Q: What are the two sequences?

A: The target is a serine protease from Paenibacillus, possibly just one domain of it: MAYFVLKQDARWLHAVEVIGSMSTLQRSDDTEDGDKGREIADRGSLPFQVRSQSRQRYLDYLERPLPLLSEKLKRLVEKYAAKMPVRSAVLIDQEQGQQQPYWLIAPPVVDCLSDETEFHLDGSLKKLVIEKEKAGPYHLFKLGGIREDMLIVSLALAESMLRRDFMGIRVEHVDVQ

The starting minibinder has 63 residues: MRIEDLTDEEKAIAKKYEKALGKADPDFPPNLEDELESWSEEELKILRTVVVKLFEEIQERKQ

Predicted structure:
Amino acid sequence: MAYFVLKQDARWLHAVEVIGSMSTLQRSDDTEDGDKGREIADRGSLPFQVRSQSRQRYLDYLERPLPLLSEKLKRLVEKYAAKMPVRSAVLIDQEQGQQQPYWLIAPPVVDCLSDETEFHLDGSLKKLVIEKEKAGPYHLFKLGGIREDMLIVSLALAESMLRRDFMGIRVEHVDVQ
Amino acid sequence: MRIEDLTDEEKAIAKKYEKALGKADPDFPPNLEDELESWSEEELKILRTVVVKLFEEIQERKQ
């Protein structure tokens, strides 16, 4: 079986830039919010602020700071990862008064590094080799045992994404043992 | 897709792969790994490169 690293395609210019979460816990106002809890009207969605730009692209996969999927991509991924936790999210452009629905995903963490995997002296990943017998039945997972945040997709899921009209998705191959 | 950017070896693997895709579910190819079970490790290594190149080609066209 083949695996690929899932990446946002950085060659898409003007990709929307997520600045951070807009939850009440991130207001950095101390704890005196008794009678002045000005919360963003959250209707079950986790809000993220974006940097307003004159022309911005809402890609189907946004990698940073957290993995966010468009509705279209989330619907595909659910066919391959029905039990993966997802959280409704909304990207908010306060300056333009616009909102875009997204989904925050929490793929399972899978410890499937082979003994051939190499690290630099600072602990960063130098050479990745997945041991396929440890990867389990997952089509989308987060790679365990490394410092980096790295999402892995199976060939089946990668091919399904390839044959559809998604924007801003890139894959890199991974050696498998 | 620019098939001409593939080496001859990659083109041969791409043709074999397209045949395997034709046997899988076109909307949800969960059986794709079954179709590839008989492939050699060398064929699978080349296939990984082919898939990446196809992704690159398609994403470049959408820009």

Every structure and binding effect described here is a computational prediction, not a measurement.

Q: Where does the binder sit?

A: Its third helix lies across the target's Phe4, Leu162 and Val171, ending near Arg11 and Trp12. Its first two helices and the loop between them meet the target's surface around Leu155, Glu159 and Arg163. Each step mutates the binder and is compared with the baseline, the best design up to that point.

Q: What happens with p.Pro26Leu, in that loop, and p.Glu60Asp, in helix 3?

A: The pair ranks better and becomes the baseline. Pro26 made a backbone hydrogen bond to the target's Arg163; Leu26 bonds to Ser160 instead and rests against Glu159 and Arg163. Asp60 keeps the salt bridge to the target's Arg11. The added packing may help, but neither mutation can be credited separately.

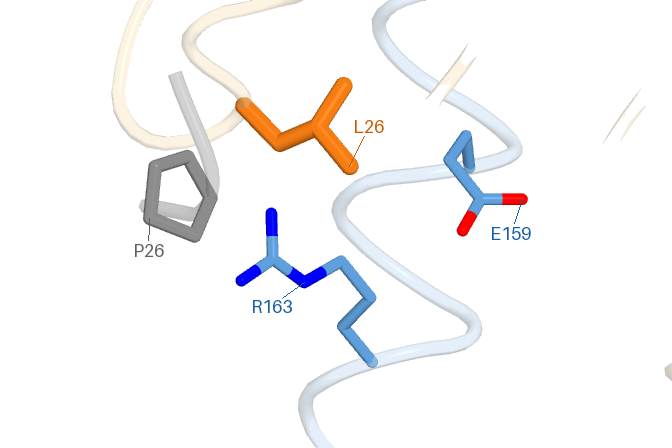
The p.Pro26Leu site with target Glu159 and Arg163, showing the old side chain in gray, the new in orange and target residues in blue. Only one of the repeated predictions is pictured each time, with dashes for its possible hydrogen bonds; a bond that most other predictions lack is treated as absent in the text.

Q: What about p.Glu33Pro, in helix 2?

A: It is disfavored by the calculation. Glu33 touched the target's Met1, whereas proline finds no stable partner, and the binder's Tyr17 loses contacts with Leu155 and Glu159. Lacking an amide hydrogen, proline may disturb the helix.

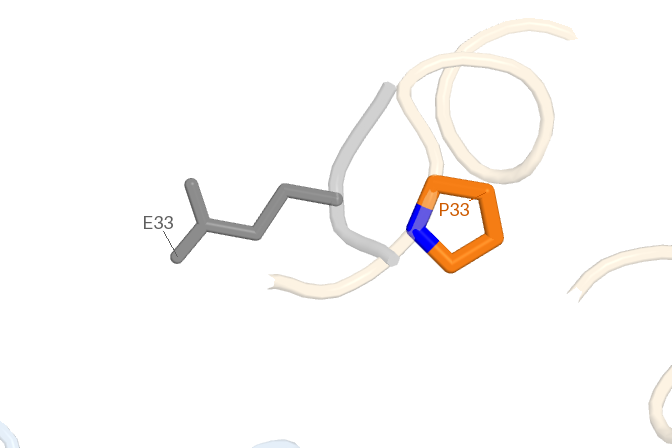
The p.Glu33Pro site, with the old binder overlaid on the new pose and no target residue near enough to draw.

Q: And p.Leu47Pro, in helix 3?

A: The predicted effect is strongly negative. Leu47 only grazed the target's Leu155, yet the variant has no reliable placement. Proline probably disrupts the helix that carries much of the interface.

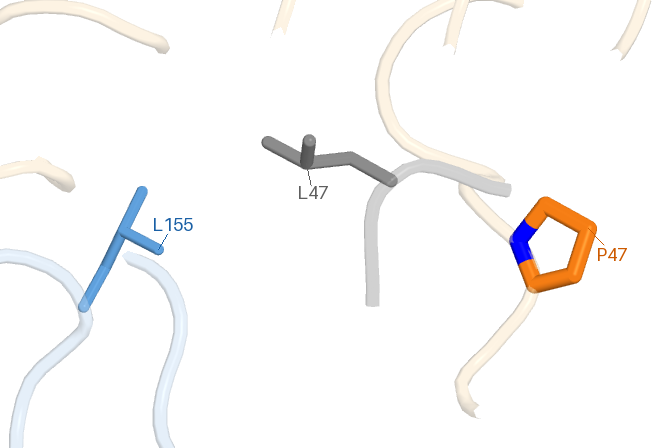
The p.Leu47Pro variant overlaid on the earlier pose, with target Leu155.

Q: How do p.Leu26Pro, p.Leu32Val and p.Gln63Arg fare together?

A: They rank worse. Pro26 gives up leucine's packing, and the shorter Val32 in helix 2 no longer reaches the target's Leu155. At the binder's tip, Arg63 keeps glutamine's contact with the target's Trp12 and pairs with Asp9, but approaches the similarly charged Arg11. Any of these could contribute.

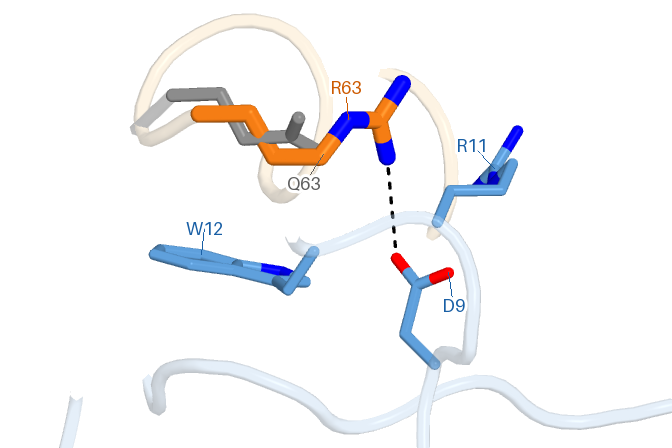
The p.Gln63Arg site with target Asp9, Arg11 and Trp12.

Q: What does p.Gln63Leu do?

A: This variant is predicted to bind more tightly and becomes the baseline. Gln63 touched the target's Trp12; leucine lies against both Trp12 and Arg11, plausibly suiting the aromatic ring and arginine's hydrocarbon stem. The binder's Val51 and Phe55 also gain contact with Leu155, while its Arg48 leaves Phe4 and His173.

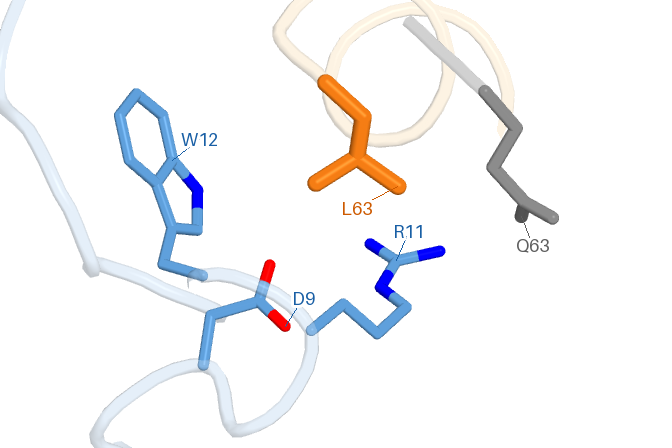
The p.Gln63Leu site with target Asp9, Arg11 and Trp12, the old binder overlaid on the new pose.

Q: What about p.Phe55His, in helix 3?

A: It is predicted to be damaging. Phe55 nestles among the target's Phe4, Leu155, Ala158, Glu159, Leu162 and Val171. Histidine retains only Glu159 and Leu162, adding a hydrogen bond to the former. That bond apparently cannot repay the lost hydrophobic contact.

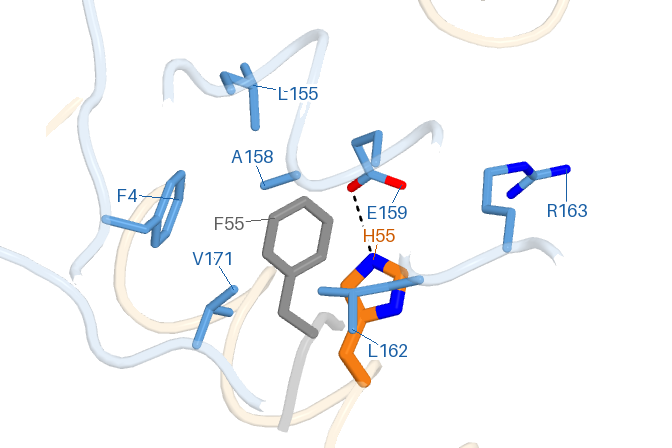
The p.Phe55His site with target Phe4, Leu155, Ala158, Glu159, Leu162, Arg163 and Val171.

Q: And p.Tyr17Phe, in helix 1, with p.Arg48Glu, in helix 3?

A: The calculation disfavors the pair. Phe17 still touches the target's Leu155 and Glu159 but lacks the hydroxyl that bonded to Glu159. Arg48 sat near the target's positive Lys132; Glu48 instead contacts Ala2 and Phe4 and hydrogen-bonds to His173. The binder also shifts, so the cause is unclear.

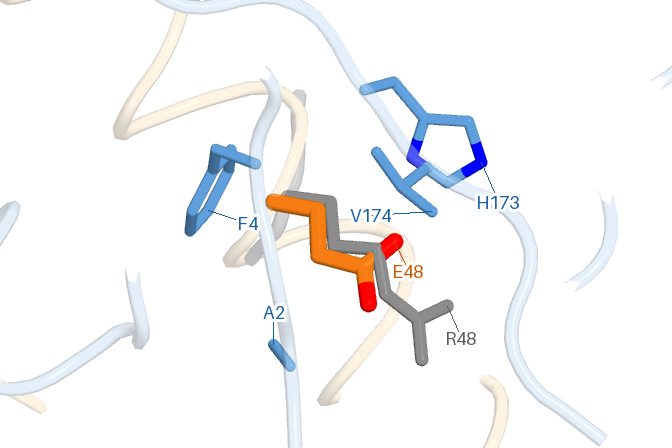
The p.Arg48Glu site with target Ala2, Phe4, His173 and Val174, the old binder overlaid on the new pose.

Q: What comes of p.Glu33Met, p.Phe55Leu and p.Ile58Arg?

A: They rank far worse, and no dependable complex emerges. The mutations remove Glu33's hydrogen bond to the backbone of the target's Ala156, shrink the binder's central aromatic residue, and put a charge where Ile58 brushed the target's Leu162. Their individual effects cannot be separated.

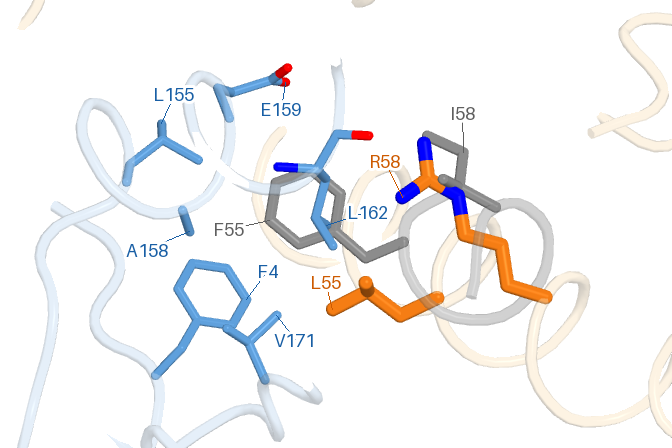
The p.Phe55Leu and p.Ile58Arg sites overlaid on the earlier pose, with target Phe4, Leu155, Ala158, Glu159, Leu162 and Val171.

Q: How about p.Pro30Arg, p.Glu33Leu and p.Lys62Glu?

A: This set is predicted to bind much more weakly. In the loop, Arg30 loses proline's contact with the target's His139. Leu33 touches Met1 and His139 but drops the bond to Ala156. In helix 3, Glu62 loses lysine's hydrogen bonds to the backbone of the target's Leu162 and Arg164, probably because a carboxylate cannot donate to carbonyl oxygens.

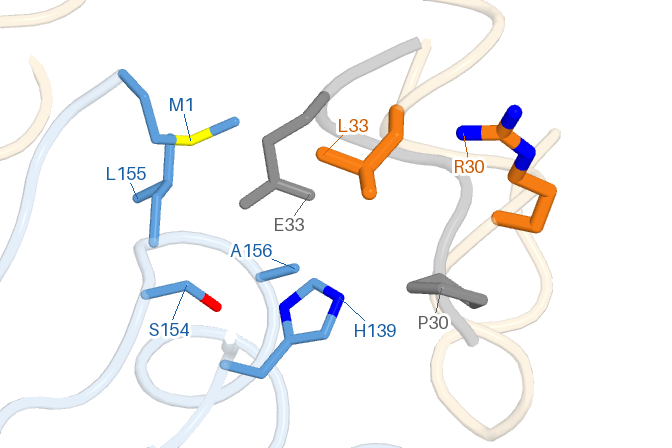
The p.Glu33Leu and p.Pro30Arg sites with target Met1, His139, Ser154, Leu155 and Ala156.

Q: And p.Tyr17Val, p.Leu32Glu and p.Leu63Tyr?

A: They are strongly disfavored, and the binder cannot be placed with confidence. Tyr17 and Leu32 both covered the target's Leu155, which a small valine and a charged glutamate may do poorly. Tyrosine's own effect, replacing leucine beside the target's Arg11 and Trp12, is unknown.

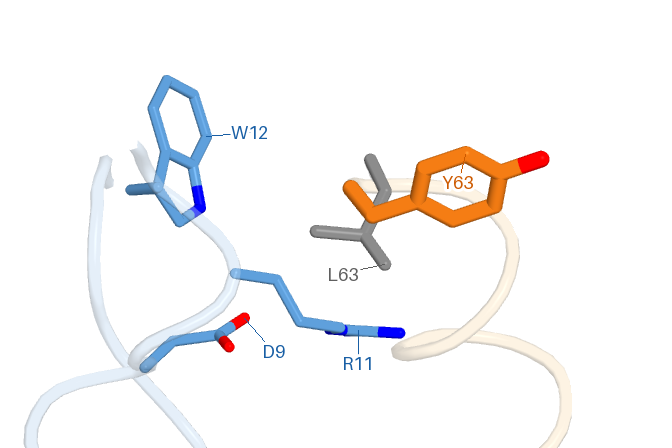
The p.Leu63Tyr site with target Asp9, Arg11 and Trp12.

Q: What about p.Leu26Pro with p.Asn31Gly, both in the loop?

A: The pair is predicted to be tolerated, ranking about level, and the baseline stays. Leu26 had backbone bonds to the target's Tyr80 and Ser160 and packed against Ala156, Glu159 and Arg163; proline only skims this surface. Neither residue at 31 engages the target. The contacts do not explain the tie, which cautions against calling Leu26 essential.

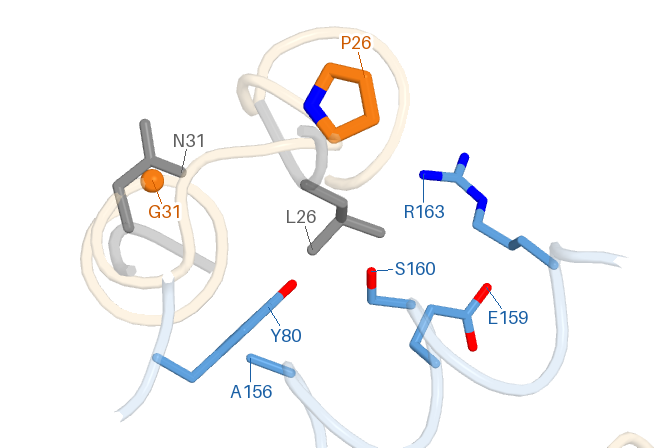
The p.Leu26Pro and p.Asn31Gly sites with target Tyr80, Ala156, Glu159, Ser160 and Arg163.

Q: How do p.Leu21Glu, p.Leu26Val and p.Glu33Pro fare?

A: Their predicted effect is strongly negative. Leu21, in helix 1, rested on the target's Glu159; glutamate gains a salt bridge to Arg163 but crowds Glu159 with like charge. Val26 and Pro33 make no lasting contacts, and the binder shifts. Pro33 was already unfavorable alone.

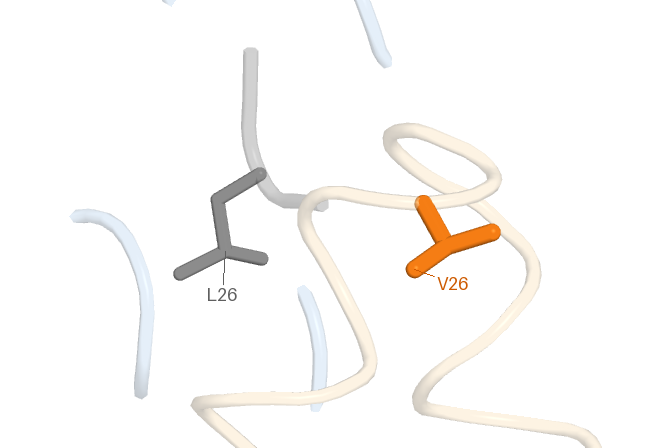
The p.Leu26Val site, with the old binder overlaid on the new pose and no target residue near enough to draw.

Q: What does p.Tyr17Glu do?

A: It ranks far worse. Tyrosine packed against the target's Leu155 and Glu159 and hydrogen-bonded to the latter. Glutamate loses these contacts and sets one negative charge beside another, which likely repels. The binder's Leu26 also loses its backbone bonds.

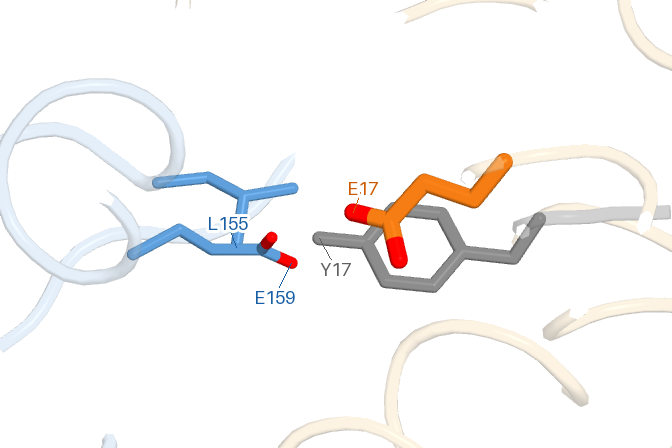
The p.Tyr17Glu site with target Leu155 and Glu159.

Q: And p.Asp60Trp?

A: It is predicted to be very damaging. Asp60 formed a salt bridge with the target's Arg11, which tryptophan hardly reaches. The binder's Phe55 also loses Phe4 and Leu155. Since both aspartate and glutamate make the bridge, negative charge seems to be what suits this position.

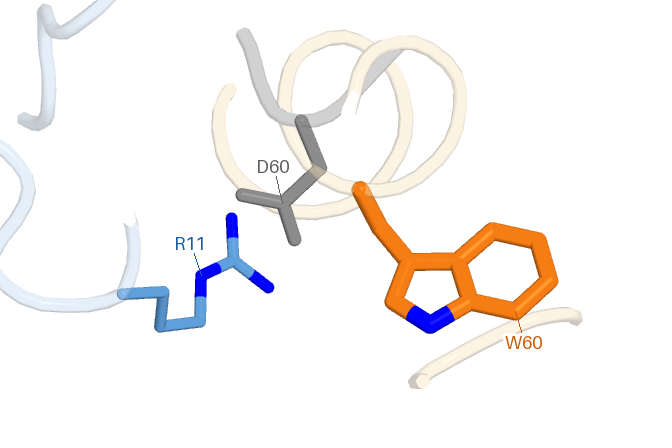
The p.Asp60Trp site with target Arg11, the old binder overlaid on the new pose.

Q: What about p.Glu33Asp?

A: The predicted effect is neutral, and the baseline is unchanged. The shorter acid gives up the bond to the target's Ala156 and only brushes Met1, His139 and Ala156. Glutamate's contacts therefore look dispensable, suggesting that proline's cost here came from the backbone.

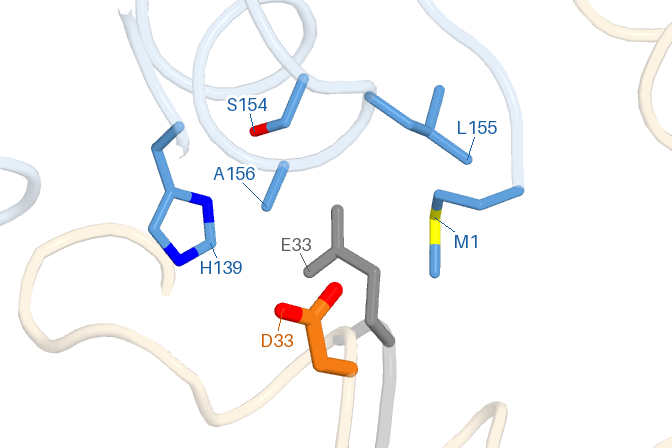
The p.Glu33Asp site with target Met1, His139, Ser154, Leu155 and Ala156.

Q: What comes of p.Leu21Ala, p.Leu32Trp and p.Leu36Tyr?

A: The calculation strongly disfavors them. Ala21 still touches the target's Glu159, but Trp32 keeps Ala156 while losing Leu155, and Tyr36 loses leucine's contact with Met1. The two bulky rings may fit helix 2 poorly, though neither is isolated here.

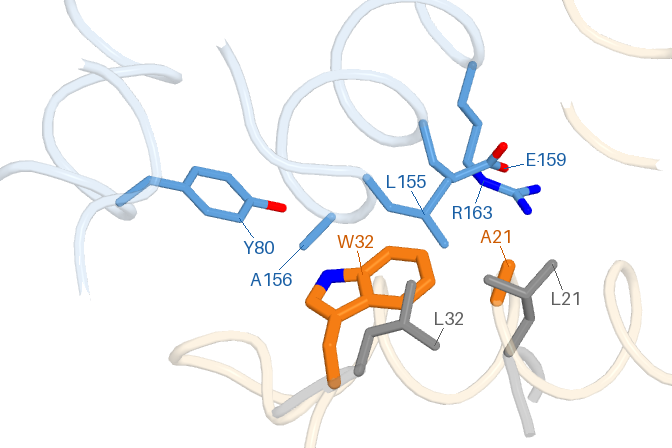
The p.Leu32Trp and p.Leu21Ala sites with target Tyr80, Leu155, Ala156, Glu159 and Arg163.

Q: And p.Leu36Lys?

A: Predicted binding is much weaker. Like tyrosine, lysine fails to keep the contact with the target's Met1, and the binder's Tyr17 and Leu26 lose hydrogen bonds. Leu36 may help hold this part of the binder in shape.

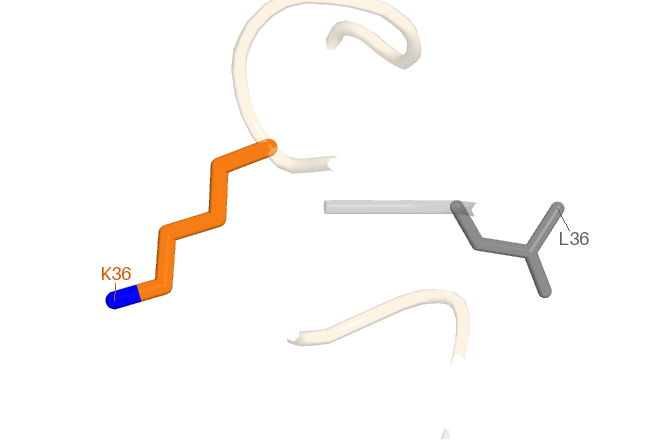
The p.Leu36Lys site, with the old binder overlaid on the new pose and no target residue near enough to draw.

Q: How about p.Tyr17Glu with p.Pro29Ser and p.Glu56Ser?

A: Together they rank far worse. Glu17 again faces the target's Glu159. In the loop, Ser29 trades packing on the target's Tyr80 for a backbone bond, while Ser56 in helix 3 loses the salt bridge to Arg170. Glu17 was very costly alone, so the serines are hard to judge.

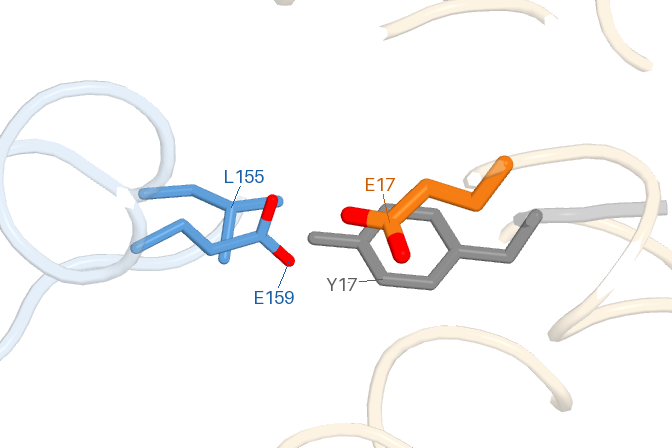
The p.Tyr17Glu site with target Leu155 and Glu159.

Q: What happens with p.Ile3Thr, p.Phe28Asn and p.Arg48Ile?

A: They are predicted to be advantageous and are carried forward. Loop positions 3 and 28 have no stable target contact before or after. Ile48 removes the positive charge near the target's Lys132 and packs against Ala2 and His173. That is a plausible source of the gain, but the other two mutations could matter too.

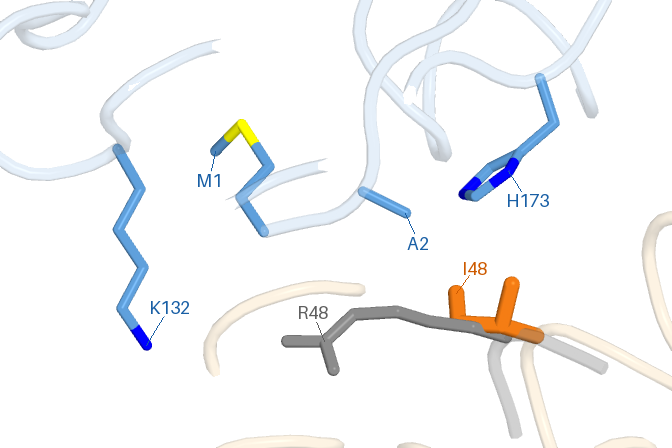
The p.Arg48Ile site with target Met1, Ala2, Lys132 and His173.

Q: Which design is best overall?

A: The one from that last step, which ranks far better than the start and has a confidently predicted interface. It carries p.Ile3Thr, p.Pro26Leu, p.Phe28Asn, p.Arg48Ile, p.Glu60Asp and p.Gln63Leu.

Its sequence is: MRTEDLTDEEKAIAKKYEKALGKADLDNPPNLEDELESWSEEELKILITVVVKLFEEIQDRKL

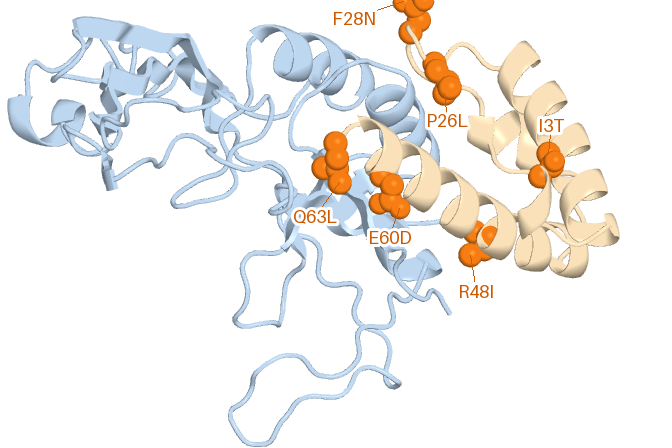
The whole final complex, with the target pale blue, the binder pale orange and side chains that differ from the start as orange spheres.

Q: What does this target want from a binder?

A: The predictions favor a hydrophobic center: binder Phe55 against the target's Phe4, Leu155, Leu162 and Val171. Around it, they favor binder Tyr17 bonding to the target's Glu159, an acid at 60 facing Arg11, leucine at 63 beside Trp12, and leucine at 36.

With less certainty, because these positions changed only in combinations, they favor binder Leu32 on the target's Leu155, Ile48 by Ala2 and His173, and Lys62 bonding to the target's backbone. Position 33 accepts either acid, and Leu26 is not clearly required.

The predictions argue against proline at helical positions 33 and 47, negative charge facing the target's Glu159, histidine at 55, lysine at 36 and tryptophan at 60.